# Mutating a nanobody against a Cyanobium HTH protein

The surface this nanobody covers is mostly helical. It joins a stretch near the target's N-terminus to a helix near its C-terminus and the tail beyond. The target is an HTH domain-containing protein from Cyanobium usitatum, possibly just one domain of it.

Target sequence: MDFRKLCSALRLLETQGGDARIADAQIIALLMERGPQTYEQLCSHLALSNSAVSRTVQRLSAINRKGKPGFGLVAVERDPREGRRYLALLSQRGRVFLDGIEAS

Starting nanobody: QVQLQESGGGLVQPGGSLRLSCAASGSNSNFDLMGWYRQAPGKQREQVATIFSTGVTNYADSVKGRFTISRDNAKNTVYLQMNSLKPEDTAVYYCNAKRASVRGGSTESWGQGTQVTVSS

Predicted structure:
């Protein structure tokens, strides 16, 4: 994992004003580095359990599993090649905030 | 539609100070991110400073310690205090404001710019 991507992920989480967890930064940094990832890919690359990935992606999404606002930094889309599988990726909101903390 | 109006630019000697202001007017102007960018002749526009609605700030390395960004969320206004100005700070300074949507496109607005000239 690129150190600069991890630092950017931590800065991005800081802009949101909430409590960040280690897995939040790991997932954001990986999505910044590699683009869209399946949940299986996130588990493999980060050595996280399926439940840890699922909870973290929901926290980073627009609406968490309780229907309350999440960070809104990650979006989930169906994989166009495999409709039962989902891809996590940086949301458009996440990219706008990232632009605000990096040189253009 | 939102309009951004910059003020506070001008001519100043090296070592001097200026304070830029940018007021947002128009419908629904609750922005997630506001900031200042600058463009010198023959150069690409560069980020100078940004401030998030949470109060988090970010600065270009070339201005850290000399410039301070702040915002008044109630007035939808962002400020740039520029101290210890150098000739290389000479540029047109543009205000920018963004509201990011998680489901669609973001809204971005630019001001028309205000000239800052630092010269002996």
């Amino acid at each position: 994992m690129d150190f600069r991507k991890l630092c950017s992920a931590l800065r991005l989480l800081e802009t949101q004003g909430g409590d960040a967890r280690i897995a939040d930064a790991q997932i954001i940094a990986l999505l910044m580095e590699r683009g869209p990832q399946t949940y299986e890919q996130l588990c493999s690359h980060l050595a996280l359990s399926n439940s840890a990935v699922s909870r973290t992606v929901q926290r980073l999404s627009a609406i968490n599993r309780k229907g309350k606002p999440g960070f809104g930094l990650v979006a989930v889309e169906r994989d166009p090649r495999e409709g039962r599988r989902y891809l996590a990726l940086l949301s458009q909101r996440g990219r706008v905030f990232l632009d605000g903390i990096e040189a253009s | 539609q939102v309009q951004l109006q910059e003020s506070g630019g001008g001519l100043v000697q090296p070592g001097g100070s200026l304070r830029l202001s940018c007021a947002a007017s128009g419908s629904n102007s609750n922005f997630d991110l506001m900031g200042w960018y600058r463009q010198a002749p023959g150069k690409q526009r560069e980020q100078v400073a940004t401030i998030f609605s949470t109060g988090v700030t970010n600065y270009a390395d070339s201005v850290k310690g000399r410039f301070t960004i702040s915002r008044d969320n109630a007035k939808n206004t962002v400020y740039l205090q520029m101290n210890s100005l150098k000739p290389e700070d000479t540029a047109v300074y543009y205000c920018n404001a963004k509201r990011a949507s998680v489901r669609g496109g973001s809204t971005e607005s630019w001001g028309q710019g205000t000239q800052v000239t630092v010269s002996s």

Residues are numbered sequentially along each chain, without an antibody numbering scheme. All structures and binding effects here are computed, not measured. Each mutant is compared with the parent sequence, the best design up to that point.

## T57P

What does proline do at position 57 in the binder's CDR2? Predicted binding is greatly reduced. Thr57 hydrogen-bonds through its backbone to target Arg11, whereas the mutant has no reliable bound structure. Proline's ring may distort the backbone that makes this bond.

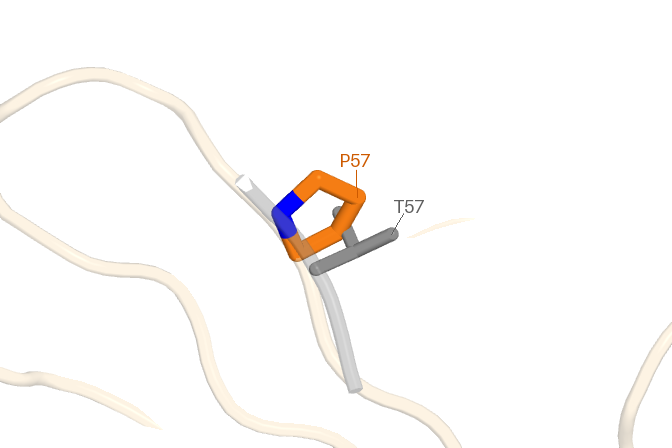
T57P in close-up, with the old side chain gray and the new one orange; target residues, blue in close-ups, are too distant to appear here. In every panel, a dashed line is a polar contact in that particular model; the text counts only contacts that most of the models share.

## L33Y, A100L and G105L

How do three larger side chains in CDR1 and CDR3 fare? Predicted affinity is lower. In the parent, binder Ala100 sits against target Arg93, Val96 and Phe97. Binder Leu33 grazes target Val96 and Gly100, and binder Gly105 grazes target Gln92. The mutant cannot be placed with confidence. Crowding is plausible, but no single mutation can be blamed.

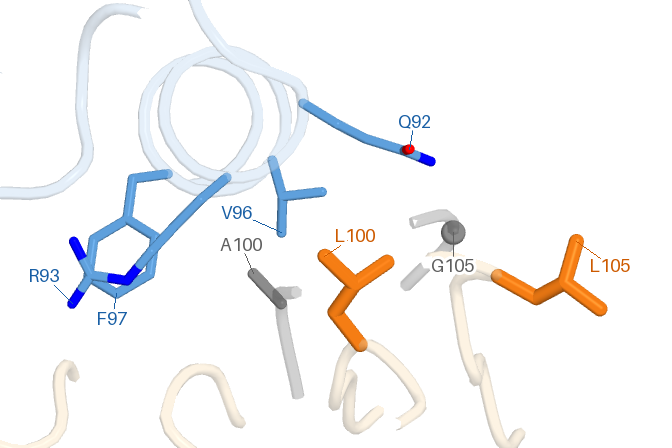
A100L and G105L, overlaid on the parent pose, with target Gln92, Arg93, Val96 and Phe97.

## T57E

What happens with glutamate at binder position 57? It is predicted to impair binding. An acid might seem a good partner for target Arg11, but the parent's bond uses the backbone, and no dependable complex emerges to show a salt bridge.

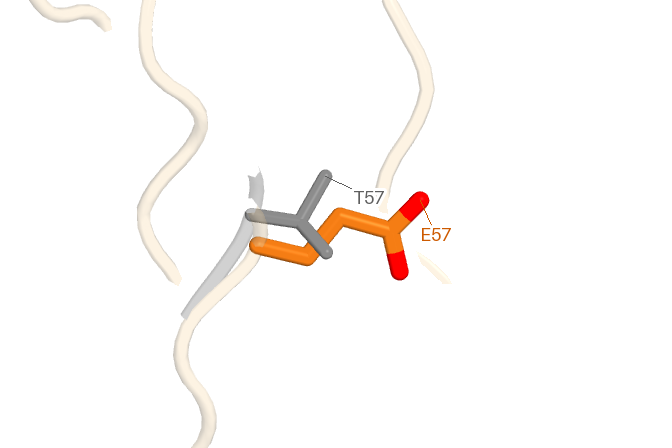
Close-up of T57E on the binder.

## K98Y

What follows when CDR3's Lys98 becomes aromatic? Predicted affinity is much lower. The lysine rests against target Val96, while the mutant's position on the target is uncertain. A flexible chain may fit where a broad, rigid ring does not.

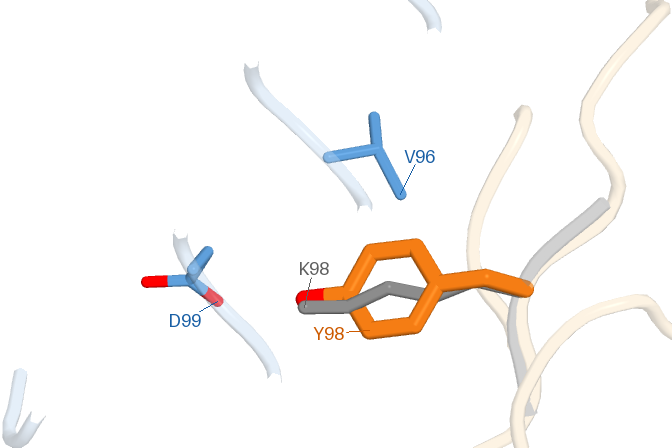
K98Y, overlaid on the parent pose, with target Val96 and Asp99.

## T57G

And if binder position 57 has no side chain? Predicted binding is reduced, and no convincing pose remains. Glycine could in principle keep the backbone bond to target Arg11. Since proline, glutamate and glycine all do worse, the branched threonine may help hold this backbone in shape.

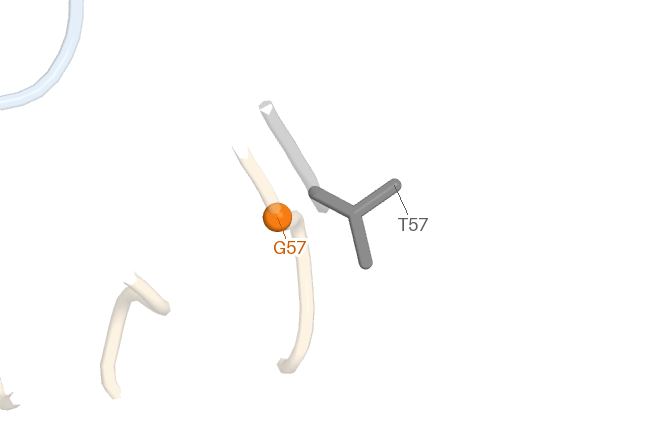
Close-up of T57G on the binder.

## V56G, T57S and G104D

What comes of trimming two CDR2 side chains and adding an acid to CDR3? The combination is predicted to impair binding. Binder Val56 normally lies against target Glu14 and Thr15, beside Thr57's bond to target Arg11, while binder Gly104 brushes target Gln92. The mutant's binding mode is unresolved. Lost packing and a looser CDR2 could contribute, though the three effects cannot be separated.

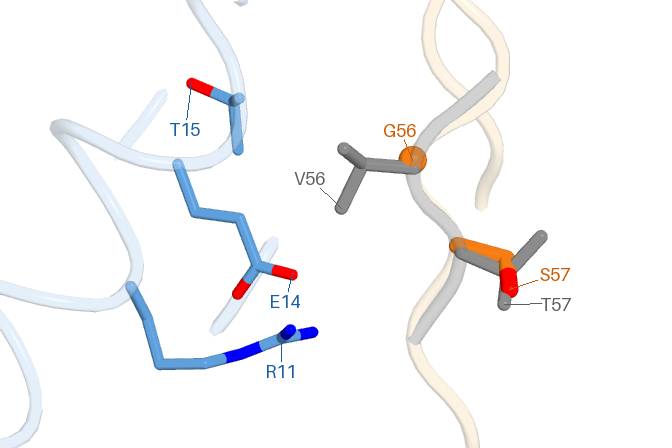
V56G and T57S, overlaid on the parent pose, with target Arg11, Glu14 and Thr15.

## D32G, K98R and S106D

How does the binder respond to one CDR1 mutation and two in CDR3? Predicted binding is sharply reduced. In the parent, binder Asp32 contacts target Phe97, binder Lys98 contacts target Val96, and binder Ser106 lightly meets target Gln92 and Val96. No trustworthy complex is obtained. Glycine removes a contacting side chain and arginine adds bulk, but either or neither could be the cause.

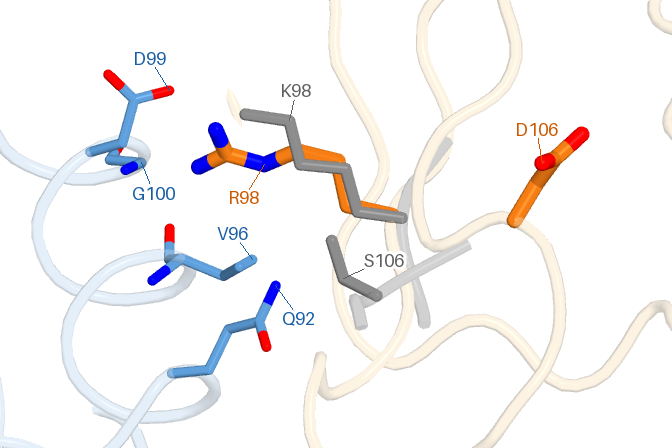
K98R and S106D, overlaid on the parent pose, with target Gln92, Val96, Asp99 and Gly100.

## L33N, V56K and G104I

What if two hydrophobic binder residues turn polar and a CDR3 glycine becomes isoleucine? Predicted affinity falls steeply, and the binder has no well-defined placement. Lysine might pair with target Glu14, but it replaces Val56's compact packing there and on target Thr15. Binder Leu33 and Gly104 make only marginal contacts in the parent, so any effect of theirs may come through loop shape.

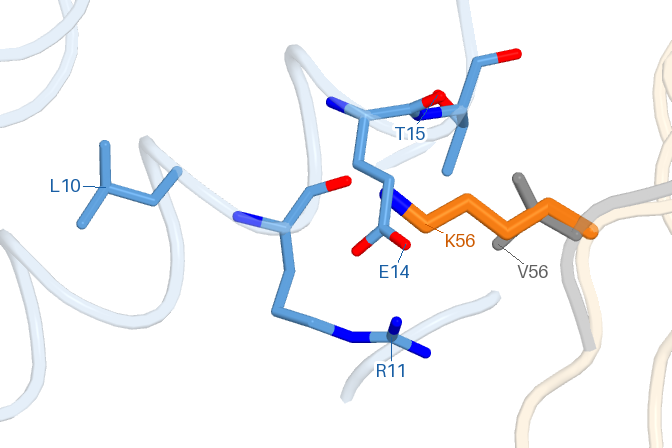
V56K, overlaid on the parent pose, with target Leu10, Arg11, Glu14 and Thr15.

## S101D

What does an acid do at CDR3 position 101? Predicted binding is improved. Aspartate, like serine, only skims target Arg93, but binder Ser106 gains a hydrogen bond to target Gln92. Attraction to the arginine or a subtle loop adjustment may help, although no salt bridge is seen. This mutant becomes the parent sequence.

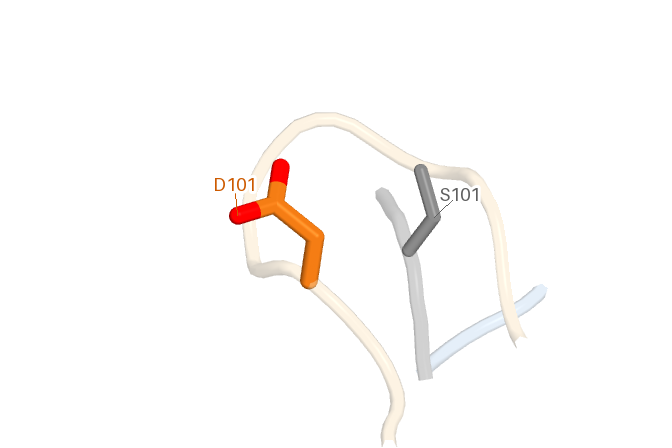
Close-up of S101D on the binder.

## V56I

Does one extra carbon at binder position 56 matter? Yes, predicted affinity is lower. Isoleucine keeps valine's contacts with target Glu14 and Thr15, but neighbouring binder Thr54 loses its packing against target Thr15. The larger side chain may nudge CDR2 out of its close fit.

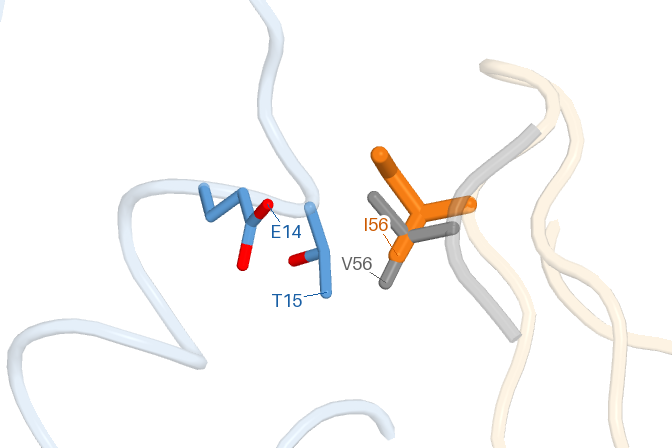
V56I with target Glu14 and Thr15.

## L33D, V102L and G105N

How do an acid in CDR1 and two larger CDR3 residues perform? They are predicted to impair binding severely. In this parent, binder Val102 leans on target Arg93, and the backbone of binder Gly105 hydrogen-bonds to target Gln92. The mutant yields no credible arrangement. Replacing Leu33 with a charge near target Val96 could be costly, but Leu33 is never mutated alone.

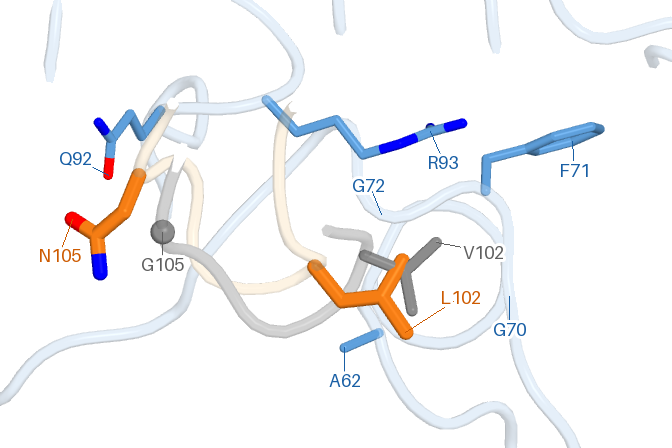
V102L and G105N, overlaid on the parent pose, with target residues including Ala62, Gly72, Gln92 and Arg93.

## N58S, Y59H and V102I

What is the effect of two CDR2 mutations plus isoleucine in CDR3? Predicted affinity is higher. Binder Ser58 gives up asparagine's hydrogen bond to target Arg11, bonds to the backbone of target Ile101 and keeps packing against that residue. Binder Ile102 reaches target Ala62 and Gly72 as well as Arg93, the parent valine's partner. Neither tyrosine nor histidine at binder position 59 makes a lasting contact.

Framework Gln47 also gains a hydrogen bond to the backbone of target Gly100. A closer fit to the target's tail and broader CDR3 packing may both help, but credit belongs to the set. All three mutations join the parent sequence.

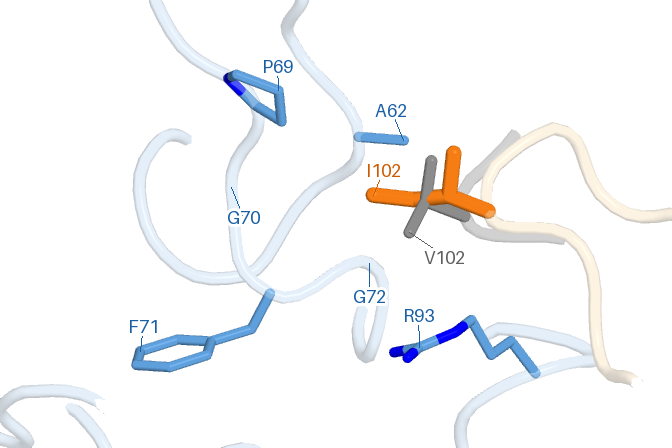
V102I with target residues including Ala62, Gly72 and Arg93.

## D32N

What happens when CDR1's Asp32 loses its charge? Predicted binding is reduced. Aspartate lies against target Phe97, whereas asparagine meets target Val76 in a shifted pose. The side chains are similar in size, so charge or hydrogen bonding may help orient the binder, though the contacts do not show how.

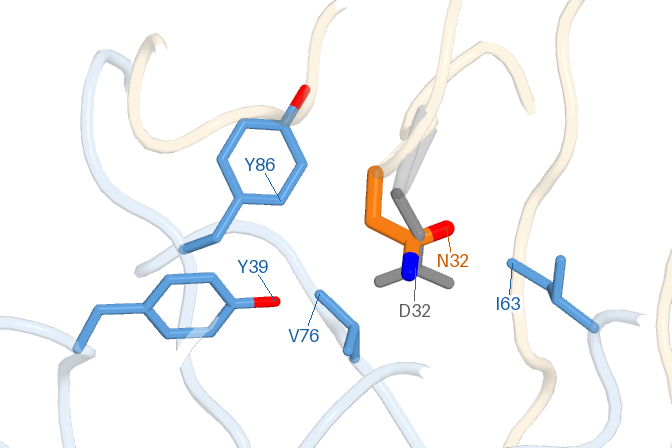
D32N, with the parent overlaid on the mutant pose, near target Tyr39, Ile63, Val76 and Tyr86.

## G105L

What does leucine at CDR3 position 105 do by itself? It is predicted to improve binding. Glycine has no consistent target contact in this parent, while leucine settles against target Val96. Covering that hydrophobic side chain probably outweighs binder Ile102's lost contact with target Arg93. The mutation is kept. It appeared earlier in a losing triple mutant on a different parent, so a combination's result need not apply to each member.

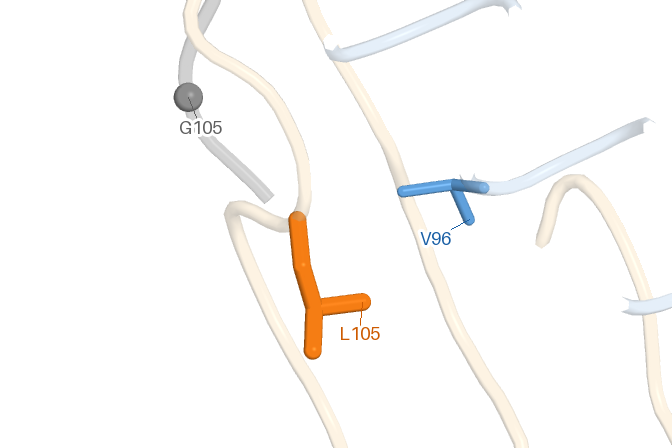
G105L, with the parent overlaid on the mutant pose, beside target Val96.

## F52L

Can leucine stand in for CDR2's Phe52? Predicted affinity is far lower. The ring bridges target Thr15, Phe97, Gly100 and Ile101, and without it the complex is poorly defined. Leucine is also hydrophobic, but probably lacks the reach and flat face to span both helices.

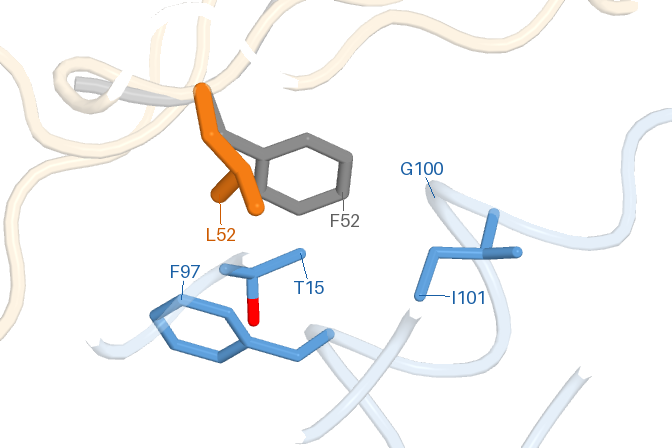
F52L, overlaid on the parent pose, with target Thr15, Phe97, Gly100 and Ile101.

## R99K

What about exchanging one positive residue for another in CDR3? Predicted binding is essentially unchanged. Neither side chain holds a persistent target contact, which fits the neutral result, although binder Ile102 picks up a contact with target Ser91. The parent sequence keeps Arg99.

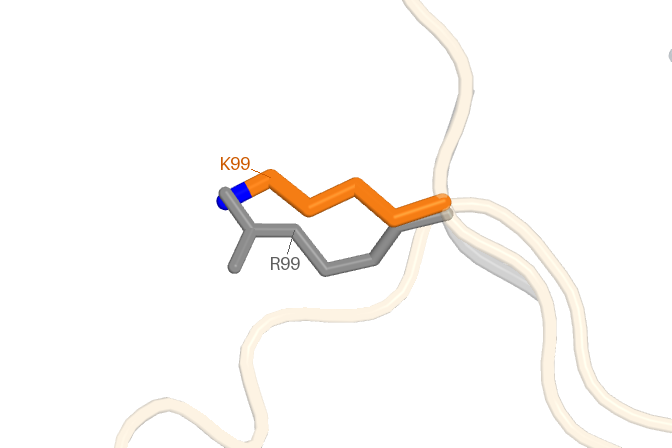
Close-up of R99K on the binder.

## The resulting design and what the target favors

The best design carries N58S, Y59H, S101D, V102I and G105L. Its predicted binding is greatly improved over the start, with moderate confidence in the modelled interface.

Final nanobody: QVQLQESGGGLVQPGGSLRLSCAASGSNSNFDLMGWYRQAPGKQREQVATIFSTGVTSHADSVKGRFTISRDNAKNTVYLQMNSLKPEDTAVYYCNAKRADIRGLSTESWGQGTQVTVSS

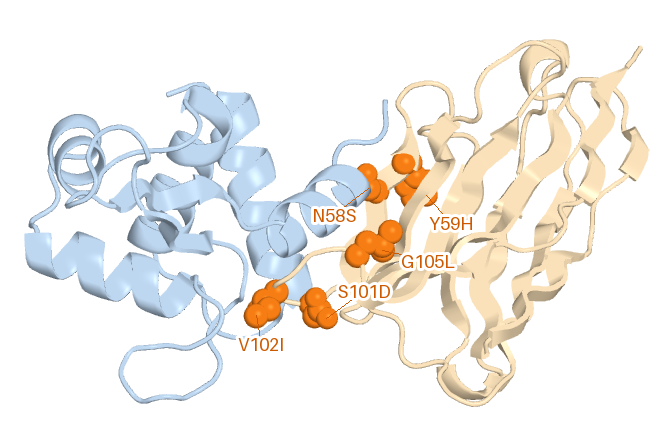
The final complex, with the target pale blue, the binder pale orange and the mutated side chains as orange spheres.

The predictions favor an aromatic ring at binder position 52, spanning target Thr15, Phe97, Gly100 and Ile101. Beside it, they favor compact Val56 against target Glu14 and Thr15, and Thr57 with its backbone bonded to target Arg11. Polar binder residues Gln47, Thr50 and Ser58 bond to the target backbone from Asp99 to Ile101, while binder Thr54 does so at target Glu14 and Thr15.

In CDR3, the modelled interface benefits from Asp101 and from hydrophobic Leu105 on target Val96. Binder Ala100 rests on target Arg93 and Val96, and binder Ile102 on target Ala62. Ile102, Ser58 and His59 are supported only as a group.

The computed results argue against leucine at binder position 52, isoleucine at 56, proline, glutamate or glycine at 57, tyrosine at 98 and asparagine at 32. Overall, they favor preserving the shape of CDR2 around Phe52 and adding contact through CDR3.